Scientist: Our target is a cold-shock DNA-binding domain protein from Pediococcus, and the binder is a nanobody. What is the site like?

The target sequence: MGNLETGTVTSFDKTKGYGFIELDNGEKAFVHYSAVQSDDFKTLDENEVVQLMVAEGPKGLVAVKVFRKGEQD

The starting nanobody: QVQLQESGGGSVQPGGSLTLSCAASGYIDDIFAMGWFRQAPGKENEGVAAIFLVIGVTTYADSVKGRFTISRDNAKDTVYLRMNSLKPEDTAIYYCASLEIDFDGESDYIYWGQGTQVTVSS

Predicted starting complex, target first:
């Protein structure tokens, strides 16, 4: 079982559909909108706190699952 | 630092099929995603399909969903665009593109191929 990390969305380009999450330990992960676990709208907002699972990718971490906290409306 | 070479373009009748190929060379270890864009005469460049190599996610423009398929070989240095049920509206120059990510700057960098012509007409 992979461990959930906590991170903050530092940027997310809604046109391109990807951005970055900084983990609490300071590491950065690339995030594509498809990793967002949502029944509805797959997006992220800048400064949003999320939980995520990561894997190693080229030159950095890649978010494989992202769970939004406080997602409303 | 990455060179992209497209092939497979040509002319086909409506309803026909073509498969485009894009081979990457040079600094290919840093490629995060590869994909296809197209530009028809007098129109802006539009994204067609992409594959994110680490996570294996594929994306498509709405206008091509169900008709086009992007895939990659095991070496991850070549991607393919299989185009079925082609329409005159698909006529364009198709460009291969590769994506590199700069984590420190939280930015992207895109390398472009030279383009290959696809013409769909009766």
């Amino acid at each position: 079982m992979g461990n959930l990390e906590t991170g903050t969305v530092t940027s997310f380009d809604k046109t391109k559909g990807y951005g970055f999450i900084e983990l609490d330990n300071g590491e950065k992960a690339f995030v594509h909108y498809s990793a967002v676990q949502s029944d509805d709208f797959k997006t992220l907002d800048e400064n949003e706190v999320v939980q995520l699972m990561v894997a190693e990718g080229p030159k950095g971490l890649v978010a494989v699952k992202v769970f939004r906290k406080g997602e409303q409306d | 630092q990455v060179q992209l070479q497209e092939s497979g373009g040509g002319s086909v009748q409506p309803g026909g099929s073509l498969t485009l190929s894009c081979a990457a060379s040079g600094y290919i270890d840093d490629i995060f995603a590869m994909g296809w864009f197209r530009q028809a005469p007098g129109k802006e460049n539009e994204g067609v399909a992409a594959i994110f190599l680490v996570i294996g996610v594929t994306t498509y423009a709405d206008s091509v969903k169900g008709r086009f398929t992007i895939s990659r070989d095991n070496a991850k240095d070549t991607v393919y665009l299989r185009m079925n049920s082609l329409k005159p509206e698909d006529t364009a120059i198709y460009y291969c593109a590769s994506l590199e990510i700069d984590f420190d700057g939280e930015s992207d960098y895109i390398y472009w191929g030279q383009g290959t012509q696809v013409t769909v007409s009766s």

Colleague: The target presents an aromatic face of Tyr18, Phe20, Phe30 and His32, bordered by lysines and the loop from Gly57 to Gly60. Both chains are numbered sequentially, without an antibody scheme. All structures and outcomes here are computed, not measured.

Scientist: What happens with F32S, F103Y and D104N?

Colleague: That candidate is expected to be a weaker binder, and it has no reliable pose. Serine probably cannot replace binder Phe32 against target Phe30, Pro58 and Val62, though the three effects are not separated.

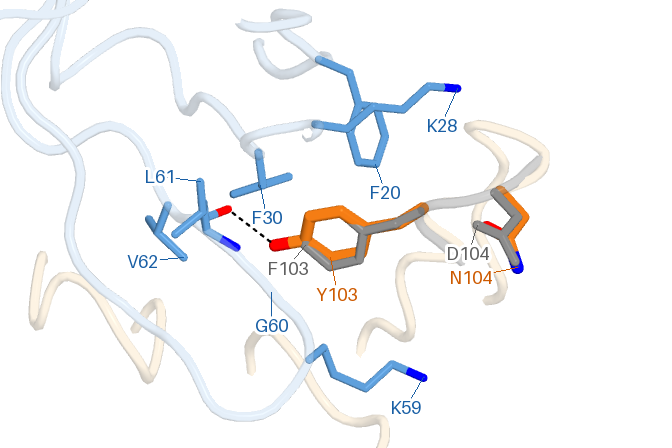
F103Y and D104N near target Phe20, Lys28 and Phe30, with old side chains gray, new ones orange and target residues blue. Here and below, any dashes link polar atoms that lie close in one sampled model; the text follows the consensus of the predictions, so the two can differ.

Scientist: And F32Y, F52W and I101V?

Colleague: The prediction is a stronger binder, which becomes the parent sequence. In CDR1, Tyr32 keeps the ring's packing and adds hydrogen bonds to the backbone of target Lys59 and Gly60. Binder Trp52 still meets target Tyr18, Phe30 and His32, and binder Val101 still meets Phe20 and Phe30. The added hydrogen bonds may help, but no substitution earns the credit alone.

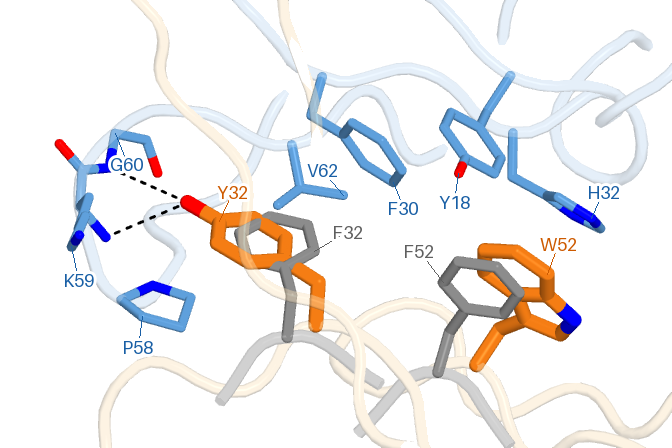
F32Y and F52W among target Tyr18, Phe30, His32, Lys59 and Gly60.

Scientist: What about D30L, I55M and F103W?

Colleague: A much weaker binder is expected, with no dependable placement. Leucine cannot keep binder Asp30's salt bridge to target Lys59, and tryptophan may crowd the space that Phe103 fills from CDR3.

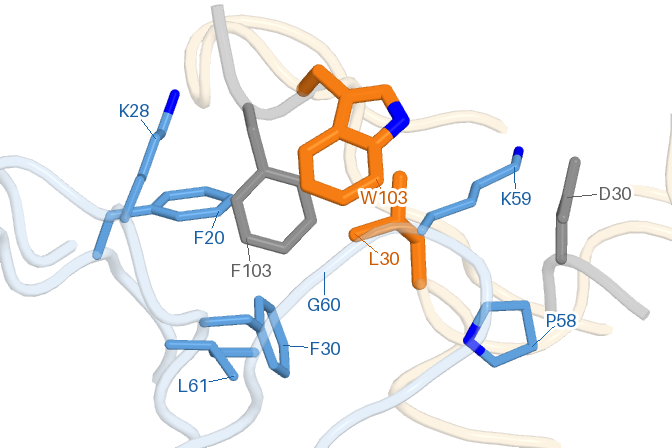
F103W and D30L beside target Phe20, Phe30 and Lys59.

Scientist: How do D30N, V54A and F103E fare?

Colleague: This candidate is also predicted to bind far more weakly, and its pose is uncertain. It removes a charge facing target Lys59, shortens a side chain touching Val62 and replaces a well-packed ring with a carboxylate. Any of these could contribute.

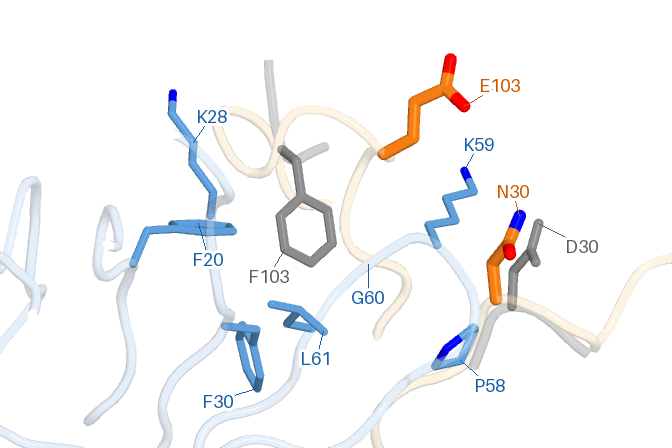
F103E and D30N laid onto the parent's pose, near target Phe20, Phe30 and Lys59.

Scientist: Suppose we combine Y32F, F103D and E106I.

Colleague: Expect a much weaker binder, without a trustworthy pose. The nanobody gives up the Tyr32 hydroxyl, the Phe103 ring and the Glu106 carboxylate that pairs with target Lys28, so the cause is ambiguous.

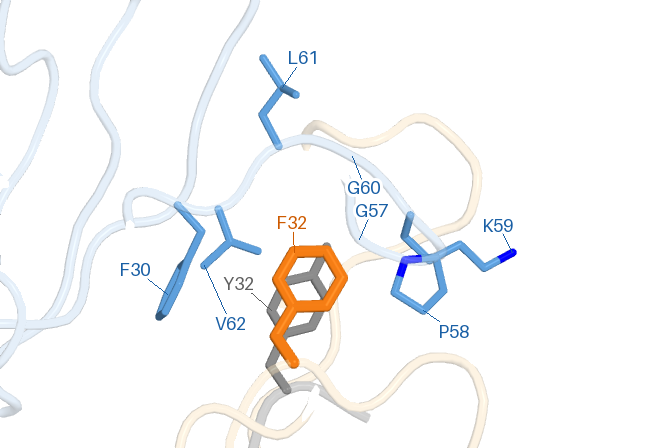
Y32F beside target Phe30, Pro58, Lys59 and Gly60.

Scientist: What do W52L, I55Y and D108Y do?

Colleague: Predicted binding is far weaker, and no clear arrangement emerges. In the parent sequence, Trp52 covers the target's aromatic face, Ile55 touches target Val64 and Asp108 pairs with target Lys16. Losing that ring or that charge may matter.

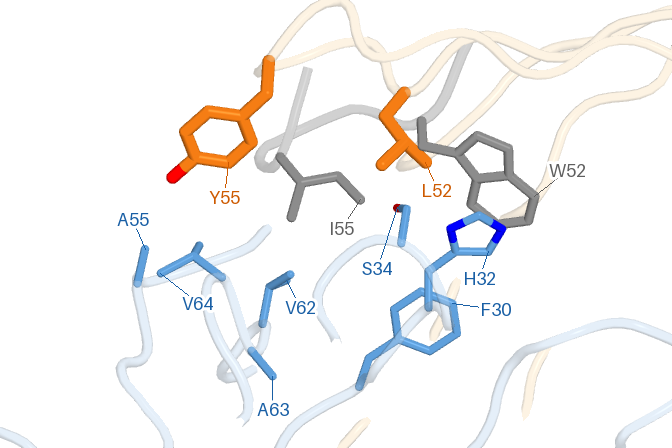
I55Y and W52L laid onto the parent's pose, near target Phe30, His32 and Val64.

Scientist: And F103E by itself?

Colleague: That alone is expected to make a much weaker binder. Binder Phe103 nestles against target Phe20, Lys28, Ala29, Phe30, Lys59 and Gly60, while the glutamate candidate has no convincing pose. A carboxylate is costly to strip of water, and probably suits this largely nonpolar niche poorly despite the nearby lysines.

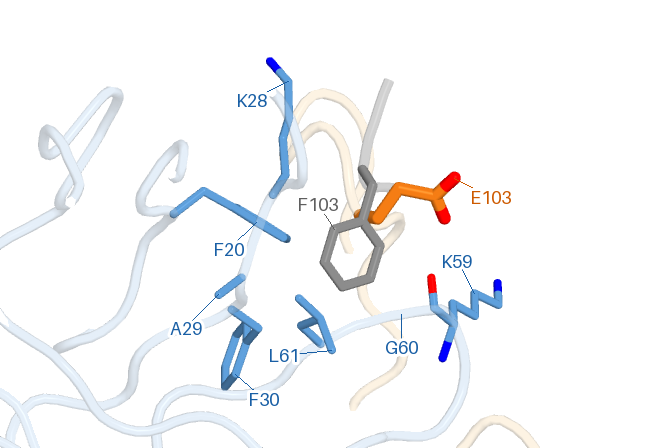
F103E among target Phe20, Lys28, Phe30 and Lys59.

Scientist: What does Y32K give?

Colleague: A far weaker binder is predicted, with its placement unresolved. A flexible, charged lysine presumably cannot reproduce the ring's fit against target Phe30, Pro58 and Val62.

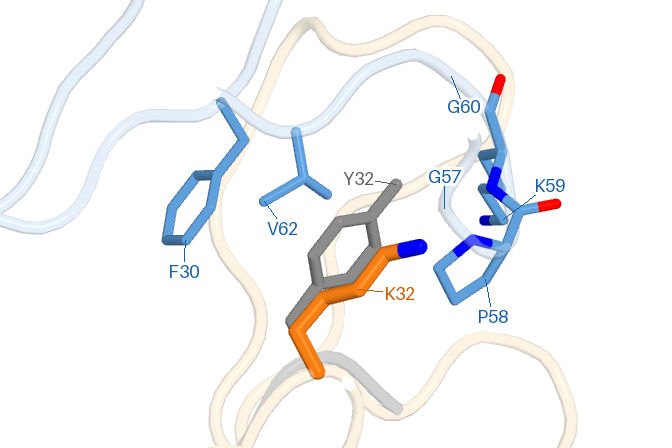
Y32K laid onto the parent's pose, beside target Phe30, Pro58 and Val62.

Scientist: How about F103Y alone?

Colleague: It is expected to be a stronger binder and becomes the parent sequence. Binder Tyr103 retains phenylalanine's contacts, reaches target Leu61 and hydrogen-bonds to the backbone of Gly60 and Leu61. That apparently outweighs losing binder Asp30's salt bridge. It also suggests that the earlier setback involving F103Y comes from the accompanying substitutions.

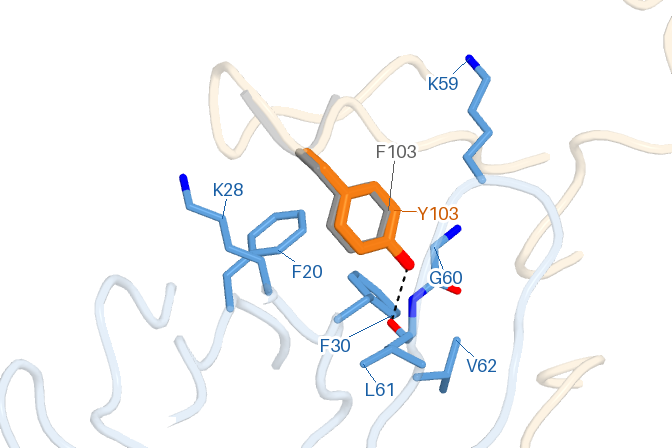
F103Y among target Phe20, Phe30, Gly60 and Leu61.

Scientist: And Y103I?

Colleague: Modelled binding becomes much weaker. Isoleucine still touches target Phe20, Lys28 and Phe30, but the hydrogen bonds to Lys28, Gly60 and Leu61 disappear. Hydrophobic contact alone seems insufficient.

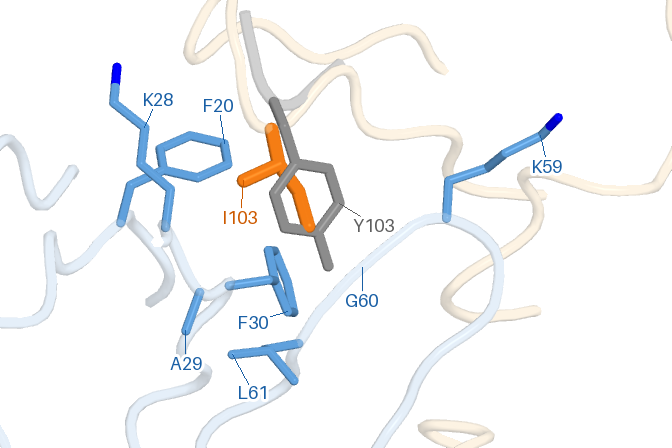
Y103I beside target Phe20, Lys28, Gly60 and Leu61.

Scientist: What comes of V57T, D104E and G105D?

Colleague: Together they give a stronger predicted binder, and all three enter the parent sequence. In CDR2, Val57 only grazes target Ser34, whereas the similarly sized threonine rests against it and forms a hydrogen bond. Binder position 104 still just brushes target Lys28, and 105 has no lasting contact. Target Phe30 now meets binder Leu99 instead of Tyr103. Threonine offers a plausible explanation, but its effect is not isolated.

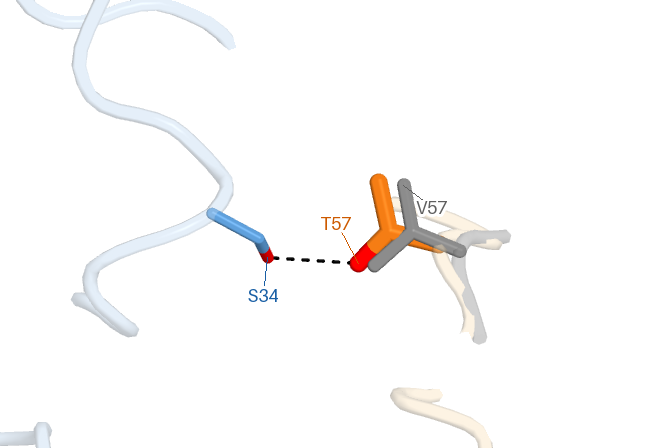
V57T beside target Ser34.

Scientist: What is the effect of Y32N?

Colleague: The candidate is expected to bind more weakly. Asparagine hardly reaches target Phe30, and loses the packing with Pro58 and Val62 and the hydrogen bond to Lys59. Polarity without the ring's reach appears inadequate.

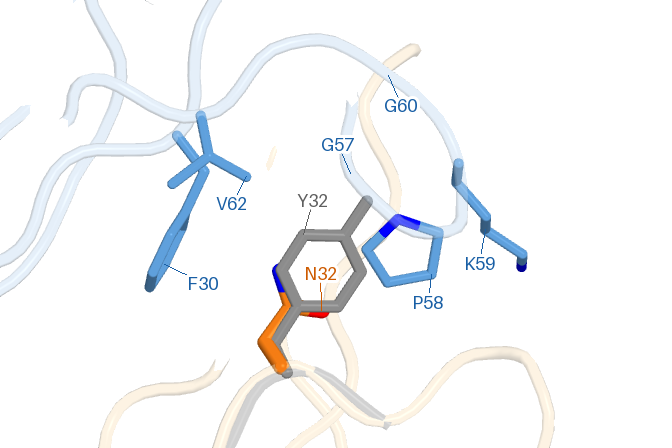
Y32N near target Phe30, Pro58, Lys59 and Val62.

Scientist: And V101K, Y103N and E106Q together?

Colleague: They are predicted to make a far weaker binder, with no credible pose. Possible causes include a charge placed against target Phe20 and Phe30, the missing tyrosine ring and the lost pairing with target Lys28.

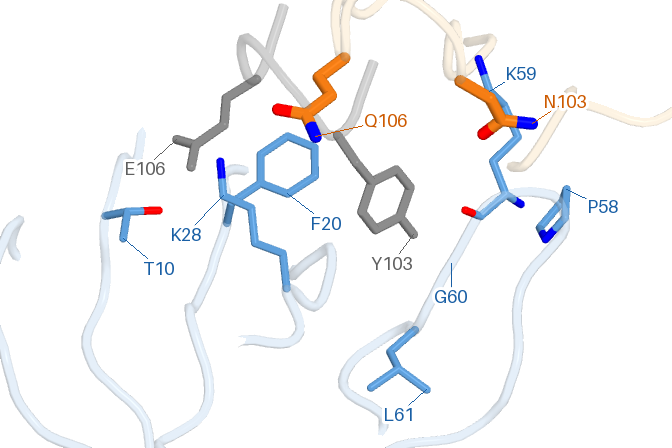
Y103N and E106Q laid onto the parent's pose, near target Thr10, Phe20 and Lys28.

Scientist: What about W52L, V101Y and Y103W?

Colleague: Again the expectation is much weaker binding, and the geometry is uncertain. CDR2 loses a broad ring while two CDR3 side chains grow, perhaps spoiling the fit in both places.

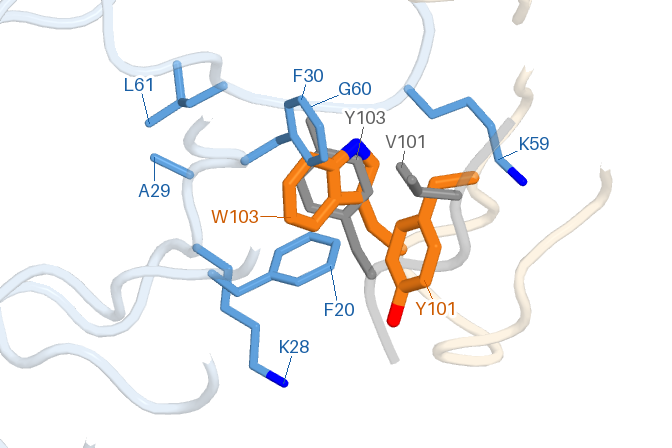
Y103W and V101Y laid onto the parent's pose, near target Phe20, Lys28 and Phe30.

Scientist: How does D108E do?

Colleague: It is expected to be a weaker binder. Glutamate keeps the salt bridge to target Lys16 and the packing against Tyr18, but loses the hydrogen bond to Tyr18. The extra methylene probably shifts the carboxylate out of position.

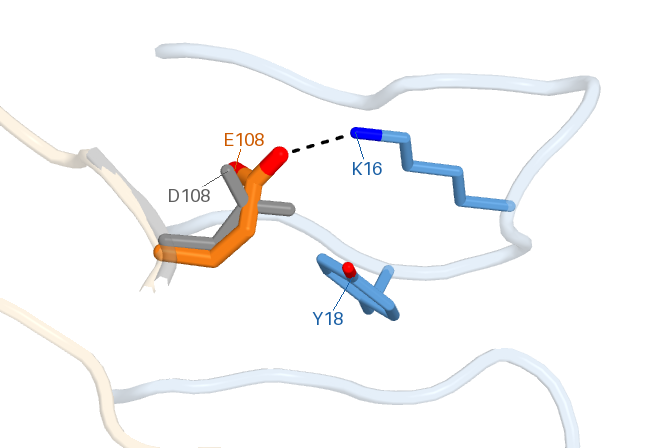
D108E beside target Lys16 and Tyr18.

Scientist: And E106M?

Colleague: Weaker binding is predicted. Methionine keeps contact with target Phe20 but loses glutamate's hydrogen bonds to Thr10 and Ser11 and its salt bridge with Lys28. This polar edge seems to favor a carboxylate.

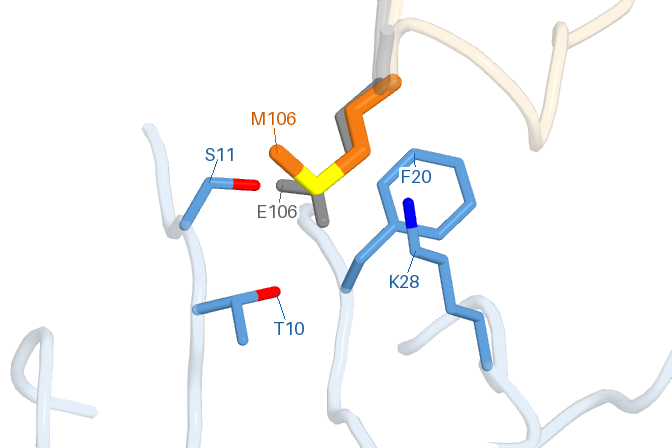
E106M near target Thr10, Ser11, Phe20 and Lys28.

Scientist: What does Y103L do?

Colleague: Leucine is expected to give a weaker binder. Like isoleucine, it retains much of the packing but none of tyrosine's hydrogen bonds. Binder Asp30 regains its salt bridge with target Lys59, apparently without making up the loss.

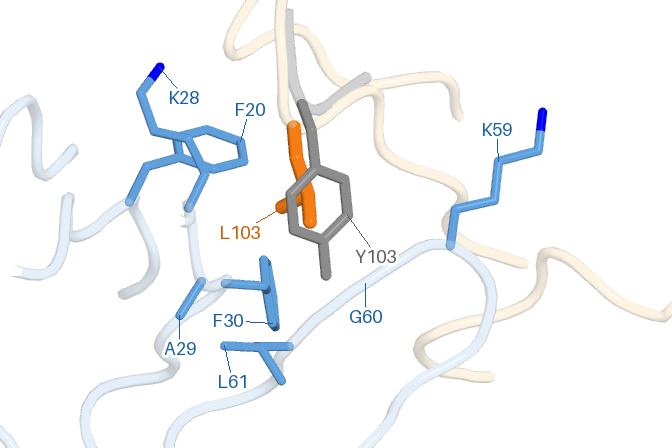
Y103L among target Phe20, Lys28, Phe30 and Gly60.

Scientist: Which design comes out best overall?

Colleague: The one carrying F32Y, F52W, V57T, I101V, F103Y, D104E and G105D. It is expected to be a much stronger binder than the starting nanobody, and its interface is predicted with confidence.

Its sequence: QVQLQESGGGSVQPGGSLTLSCAASGYIDDIYAMGWFRQAPGKENEGVAAIWLVIGTTTYADSVKGRFTISRDNAKDTVYLRMNSLKPEDTAIYYCASLEVDYEDESDYIYWGQGTQVTVSS

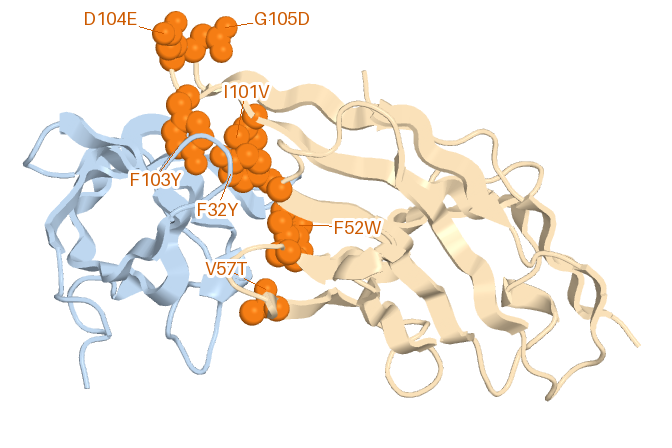
The whole final complex, with the target pale blue, the binder pale orange and side chains that differ from the start as orange spheres.

Scientist: So what does this target want from a binder?

Colleague: The predictions favor tyrosines at binder positions 32 and 103, which combine ring packing with hydrogen bonds to the target backbone from Lys59 to Leu61. Binder Trp52, Leu99 and Val101 cover the aromatic face, and Thr57 hydrogen-bonds to target Ser34, though their individual contributions are untested. At the edges, the predictions favor binder Glu106 facing target Lys28, Thr10 and Ser11, and the shorter Asp108 facing target Lys16 and Tyr18. They argue against replacing either tyrosine with a charged or small polar side chain, putting an aliphatic one at 103, removing the charge at 106 or lengthening the acid at 108.